The target is a short-chain dehydrogenase from Pseudomonadota.

Target sequence: MKNSEKKTVVVTGAAGGMGQAICRKFTANGYFVVAGDANQERLIATTDELNRIDQTALAKHGDLRSKAYCEDLIDTAISLTGRLDALVNNAGVITRGTILETSDEDWERTFDINLKSIFYTCRRAVAFMKDHGGGSIVNISSTWGIYPGPTHAAYCASKAAVATFSKCLGRDHAGDGIRINAVCPGEIDTPMLRSGFVHRGFDPDTAVAELSKSNPLGRLGAPEDIADAVYFLSSDAARFIAGTALEVAGAKAVY

Starting nanobody, numbered sequentially along the chain: EVQLVESGGGLVQPGGSLTLSCAASGSTISKAGLAWYRQAPGKKRELVAGIDDSGDTVYADSVKGRFTISRDNAKNSVYLQMNSLRAEDTAVYYCAVRKGPEKYSIHWGQGTLVTVSS

Backbone model:
Amino acid sequence: MKNSEKKTVVVTGAAGGMGQAICRKFTANGYFVVAGDANQERLIATTDELNRIDQTALAKHGDLRSKAYCEDLIDTAISLTGRLDALVNNAGVITRGTILETSDEDWERTFDINLKSIFYTCRRAVAFMKDHGGGSIVNISSTWGIYPGPTHAAYCASKAAVATFSKCLGRDHAGDGIRINAVCPGEIDTPMLRSGFVHRGFDPDTAVAELSKSNPLGRLGAPEDIADAVYFLSSDAARFIAGTALEVAGAKAVY
Amino acid sequence: EVQLVESGGGLVQPGGSLTLSCAASGSTISKAGLAWYRQAPGKKRELVAGIDDSGDTVYADSVKGRFTISRDNAKNSVYLQMNSLRAEDTAVYYCAVRKGPEKYSIHWGQGTLVTVSS
């Protein structure tokens, strides 16, 4: 190949457990990463690690509730490298509670981050990709977007919306050379999962061990399991996969 | 409609240095992404260096540590400092202005030839 130009990916929620693994997976495959996250300290630490040998990532700190920030993530990638080959909408928040325990602010925050931010980043990315050789978008939903868990109505509803939205975009933009898919993780050993156990008064190590027993594969997913699926869907190997919602859950969610 | 004029190319010995300049007119570049590309004979045009409106930079692996992109918004210009030049750096160098976000476009200069020859 005479063209040595690196591909470019934008990753949201990059400082989180799955986000770090996703960033590592893309950099290992020769991508330049524009990494977005609300936690500046962890984001800088993440990109410093990625940049230990070569420049492979740029940190772009901000709040996904801001339309301007969502659009700036995409614009930064294009402005800096002249390309946008992939987008991974990985950021999300979990809102715990029954409908009676869910405040208006909990609801608005959940949908602003889990869904509206994806609308903004996708709209901007598609506008570029359709006229610049296409690309790939992967949106992180959840198995709870398909098979809802108890006492998490706002979260489950938001992730169901992500899955359906991804299917719609996949159908609408396949003709533009843009493949848009969702990944629906099951129980993945991440700080988000562990914080949920701590919030409910459980020891996270014990809770993870117990939860692992309930998974047909005998373990929780690792962040790398999700990163592998995300990268596969973004790669040329997935060239005939568009508008799907891929469950990555060790068969836990299938009944 | 932005017009871009490159200058500073020429013949240089291996190990030498050159500074390329690109002056823009007809539009301000302060909010645009700026870049230098190059095209060697028989090869595709490749990104050499990029710089966004915040001053963050990216470089091709082959030039990292040897080349430096910079911008001067007051002079509406972008520069490429090229040090430790090698024969493989021989190419026509183009500056580029990348505009968006509403309607993405890229605007090219006419190019300036850099020849690295012993």

All structures and outcomes here are computed predictions, not laboratory measurements.

## Candidate 1: position 52

Changing the binder's aspartate 52 to leucine, in CDR2, gave a variant predicted to bind more tightly than the starting design. Asp52 had rested against the target's Leu80, and leucine reached Ser79 as well. A nonpolar side chain probably suited this spot on the target's helix better than a charge did.

Elsewhere, the binder's Gly33 lost a backbone hydrogen bond to Ser79, while its Lys64 gained a hydrogen bond to the backbone of the target's Gln55. This candidate became the current lead.

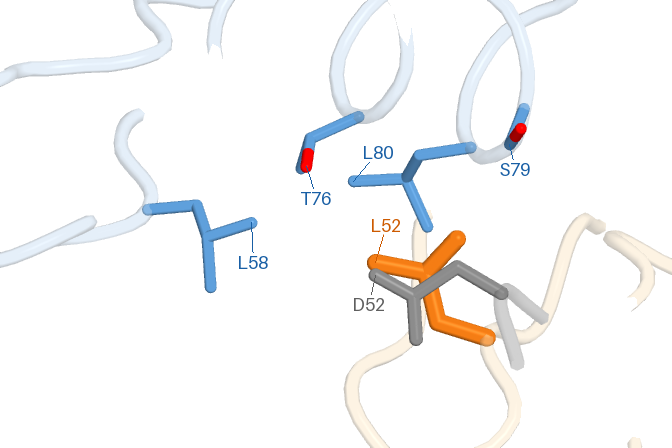
Aspartate 52 (gray) to leucine (orange), with the target's Leu58, Thr76, Ser79 and Leu80 in blue. The close-ups each come from a single predicted structure, whose polar contacts are dashed; the text follows the consensus of the predictions, so the two can differ.

## Candidate 2: position 58

The substitution of valine 58 to glutamate, also in CDR2, was computed to be highly unfavorable for binding. Val58 had nestled among the target's Phe32, Leu80 and Thr81, whereas the variant could not be placed reliably on the target. Burying a charge in that largely hydrophobic patch was the likely problem.

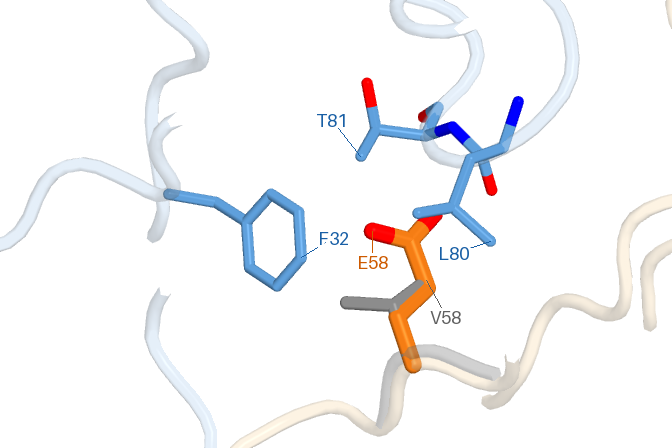
Valine 58 to glutamate, overlaid on the earlier pose beside the target's Phe32, Leu80 and Thr81.

## Candidate 3: position 98

The predicted consequence of changing arginine 98 to serine, in CDR3, was greatly weakened binding. Arg98 had hydrogen-bonded to the target's backbone at Ile78, Ser79 and Leu80 and lain against Gly82, where the helix gives way to a loop. No dependable binding arrangement emerged with serine, which was presumably too short to replace those contacts.

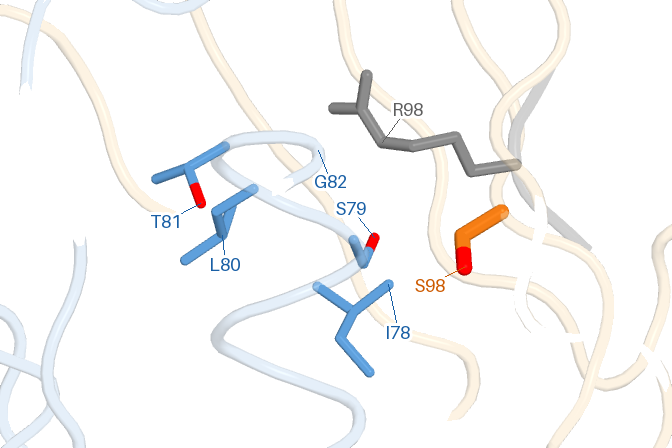
Arginine 98 to serine, with the target's Ile78 through Gly82.

## Candidate 4: position 101

CDR3 was altered from proline 101 to alanine, and the binder's modelled grip tightened. Proline had touched the target's Asp75 and Arg124. Alanine stayed against Arg124 and formed a backbone hydrogen bond to Asp75. Unlike proline, alanine has a backbone NH to donate and no constraining ring, either of which may have helped. Ala101 joined Leu52 in the current lead.

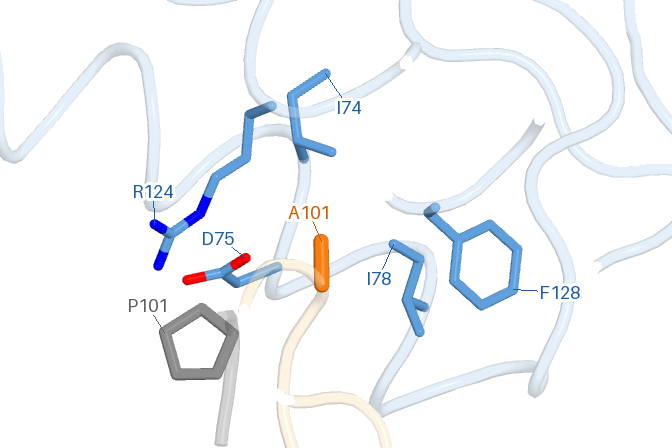
Proline 101 to alanine, near the target's Asp75, Ile78 and Arg124.

## Candidate 5: position 57

The threonine 57 to valine variant was expected to bind less tightly than the current lead. This CDR2 threonine had only grazed the target's Gln55 and Leu80, while valine made a backbone hydrogen bond to Gln55. Those contacts did not explain the decline, and threonine stayed.

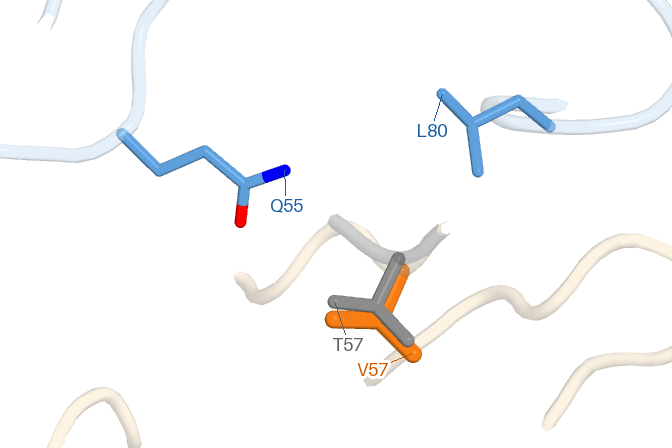
Threonine 57 to valine, beside the target's Gln55 and Leu80.

## Candidate 6: position 33

Changing glycine 33 to leucine, in CDR1, had a strongly unfavorable predicted effect. Gly33 had sat just within reach of the target's Ser79, and the leucine variant found no convincing position on the target. Glycine has no side chain, so it may have allowed a close approach to the helix that leucine obstructed.

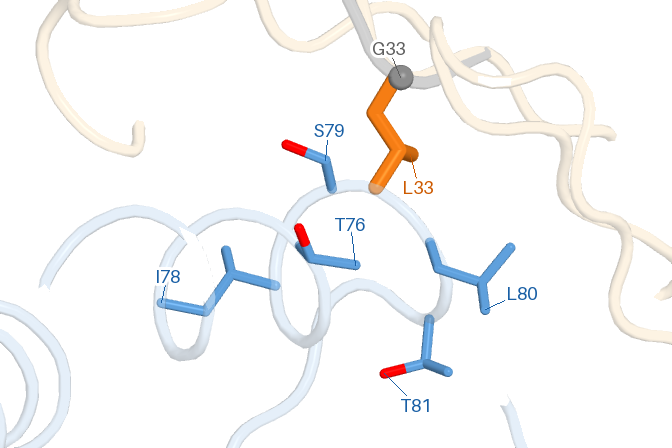
Glycine 33 to leucine, overlaid on the earlier pose near the target's Thr76, Ser79 and Leu80.

## Candidate 7: positions 52 and 100

Pairing leucine 52 to isoleucine with glycine 100 to valine strengthened predicted binding. Ile52 kept leucine's contacts with the target's Ser79 and Leu80. In CDR3, Gly100 had merely brushed the target's Asp75 and Ser79, but Val100 settled against Asp75 and Ile78. The binder's Val100 and Ala101 also gained backbone hydrogen bonds to the target's Arg124.

The new contacts clustered around the valine, but neither substitution was tried alone, so the credit belonged to the pair. Both entered the current lead.

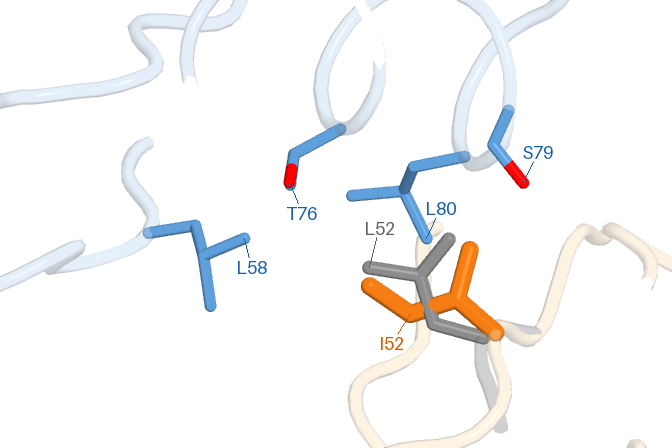
Leucine 52 to isoleucine, with the target's Leu58, Thr76, Ser79 and Leu80.

## Candidate 8: positions 56 and 98

The binder received aspartate 56 to serine and arginine 98 to proline, and its modelled grip loosened sharply. In CDR2, Ser56 touched the target's Leu58, as aspartate had. Pro98 lay against the target's Asp75 and Ser79 but made none of arginine's hydrogen bonds to the helix backbone.

The nanobody also shifted, bringing CDR1 into contact with the target's Lys60, Asp75 and Thr76, while its own Leu47, Ile52 and Val100 lost contacts. Losing arginine was a plausible cause given candidate 3, though this pair did not isolate it.

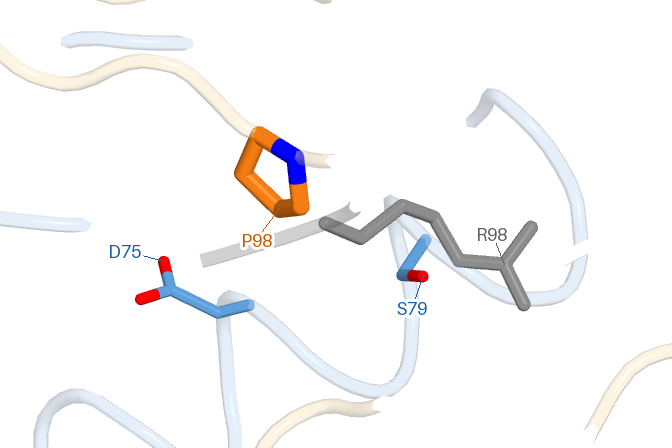
Arginine 98 to proline, with the old binder overlaid on the new pose near the target's Asp75 and Ser79.

## Candidate 9: position 98

The arginine 98 to asparagine variant was predicted to bind far less tightly than the current lead. Asparagine still hydrogen-bonded to the backbone of the target's Ser79, but arginine's contacts with Leu80, Thr81 and Gly82 were gone. New hydrogen bonds from the binder's Tyr104 to the target's Asp75 and Arg124 did not compensate. Polarity alone seemed insufficient without arginine's reach and charge.

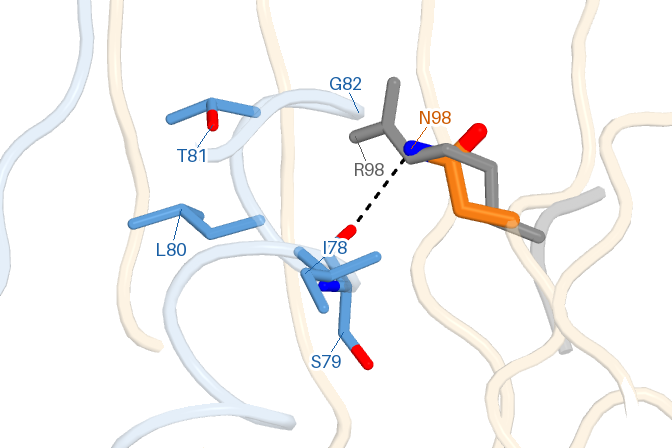
Arginine 98 to asparagine, alongside the target's Ile78 through Gly82.

## Candidate 10: position 101

Trimming the binder's alanine 101 to glycine was computed to be favorable for binding. The backbone hydrogen bond from this position to the target's Arg124 survived, although the one from neighboring Val100 did not, and the binder's Arg98 added a close contact with the target's Ser79. Glycine's flexibility may have let CDR3 settle more comfortably, but the contacts gave no clear answer. Gly101 was carried into the current lead.

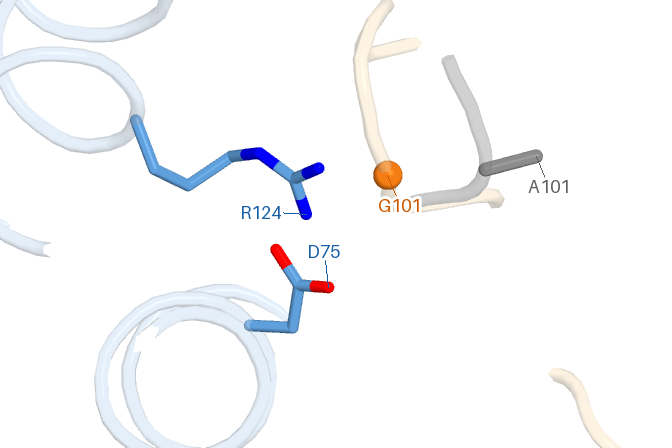
Alanine 101 to glycine, with the target's Asp75 and Arg124.

## Candidate 11: position 52

The predicted consequence of changing the binder's isoleucine 52 to aspartate was weaker binding. Aspartate kept contact with the target's Leu80 but lost Ser79. This mirrored candidate 1 and again suggested a preference for a hydrophobic side chain, so isoleucine remained.

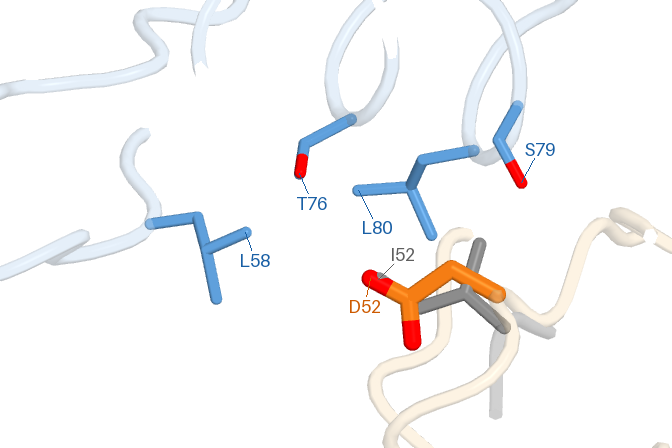
Isoleucine 52 to aspartate, near the target's Leu58, Thr76, Ser79 and Leu80.

## Candidate 12: positions 50 and 58

CDR2 took on glycine 50 to isoleucine and valine 58 to tryptophan, and the binder's predicted hold became much looser. Gly50 had skimmed the target's Leu80, and Val58 had fitted against Phe32, Leu80 and Thr81. The variant yielded no trustworthy complex. Added bulk around Leu80 probably crowded the interface, though either substitution could have been responsible.

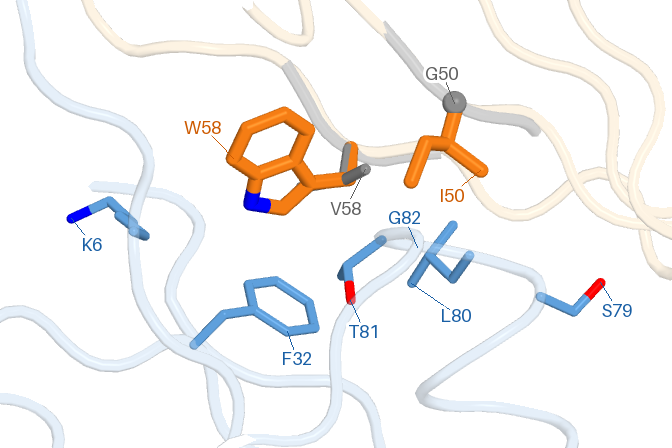
Valine 58 to tryptophan and glycine 50 to isoleucine, overlaid on the earlier pose by the target's Phe32, Leu80 and Thr81.

## Candidate 13: positions 56 and 101

A variant combining aspartate 56 to phenylalanine with glycine 101 to glutamine was expected to bind less tightly than the current lead. Phe56 kept the contact with the target's Leu58 and added Gln55 and Leu80. Gln101 lost the backbone hydrogen bond to the target's Arg124, retaining only a glancing contact, while the binder's Val100 regained such a bond. The result fitted a preference for small residues at 101, but the two effects could not be separated.

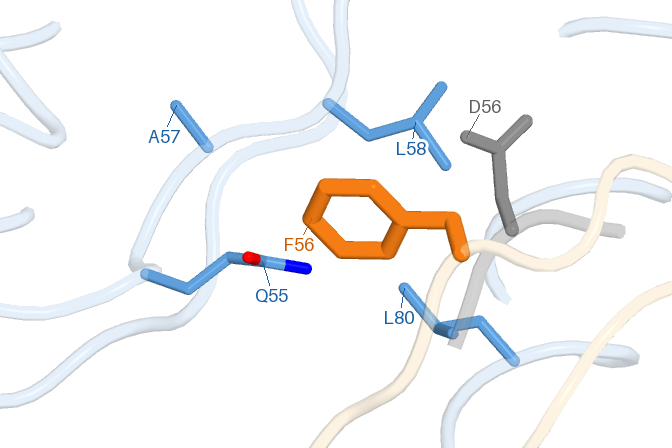
Aspartate 56 to phenylalanine, among the target's Gln55, Ala57, Leu58 and Leu80.

## Candidate 14: position 104

The substitution of tyrosine 104 to histidine, in CDR3, was predicted to be very unfavorable for binding. Tyr104 had lain against the target's Ile78, Phe128 and His132, and histidine no longer reached His132. Its smaller, more polar ring probably covered this mostly nonpolar patch less well.

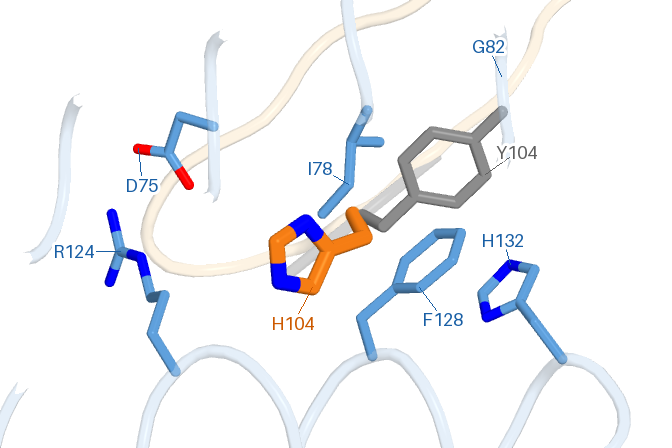
Tyrosine 104 to histidine, with the target's Ile78, Phe128 and His132.

## Candidate 15: position 98

Changing the binder's arginine 98 to tyrosine greatly weakened computed binding. Tyrosine still touched the target's Ser79 and Gly82 but lost the hydrogen bonds to the backbone of Ser79, Leu80 and Thr81. The binder's Gly33 and Val100 also lost interactions with Ser79. Size was apparently no substitute for arginine's charged, hydrogen-bonding tip.

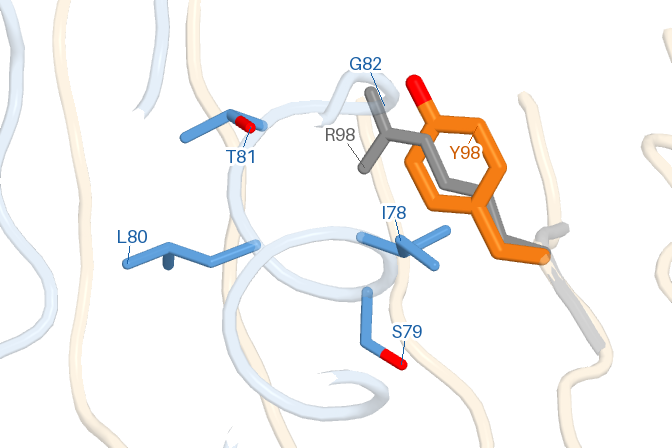
Arginine 98 to tyrosine, beside the target's Ile78 through Gly82.

## Candidate 16: position 104

The binder was altered from tyrosine 104 to arginine, and its modelled grip loosened severely. Where tyrosine had spanned the target's Ile78, Phe128 and His132, the arginine variant had no reliable placement. As with histidine, a more polar side chain seemed a poor replacement for the broad aromatic ring.

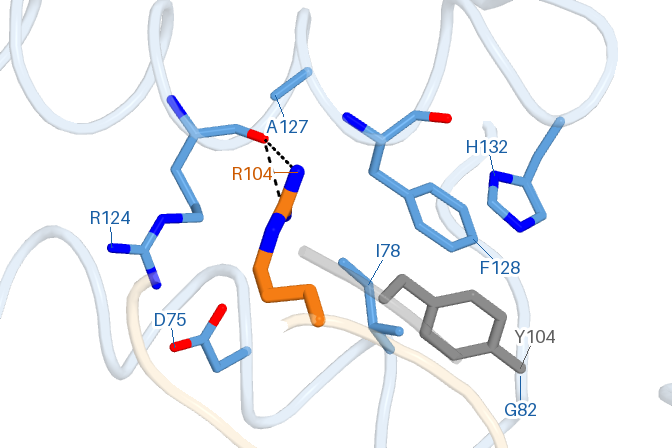
Tyrosine 104 to arginine, near the target's Ile78, Arg124, Phe128 and His132.

## The final design

Candidate 10 was the best overall, with far better predicted binding than the start. It carried three substitutions: aspartate 52 to isoleucine, glycine 100 to valine and proline 101 to glycine.

Final sequence: EVQLVESGGGLVQPGGSLTLSCAASGSTISKAGLAWYRQAPGKKRELVAGIIDSGDTVYADSVKGRFTISRDNAKNSVYLQMNSLRAEDTAVYYCAVRKVGEKYSIHWGQGTLVTVSS

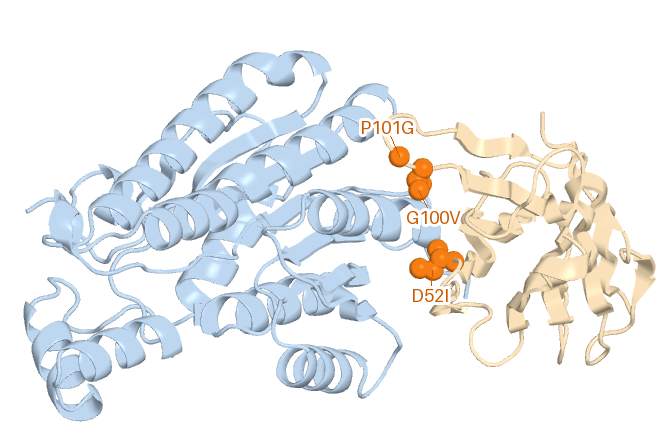
The whole final complex, with the target in pale blue, the binder in pale orange and the side chains that differ from the start as orange spheres.

## What this target wants

The predictions favored a binder gathered around the target's helix from Asp75 to Thr81, with Arg98, Tyr104 and Val58 as its apparent anchors. Arginine at 98 offered a long, positive side chain that hydrogen-bonded to the backbone at the helix's end. Tyrosine at 104 laid an aromatic ring across the target's Ile78, Phe128 and His132, and valine at 58 supplied a compact hydrophobic group for the target's Phe32 and Leu80.

Around these, the predictions favored leucine or isoleucine at binder position 52 and glycine at 33 and 101. Valine at 100 was favored too, though it was only introduced together with Ile52. They argued against negative charge at 52 or 58, bulk at 33, enlarging 50 and 58 together, valine at 57, and every replacement tried for Arg98 or Tyr104.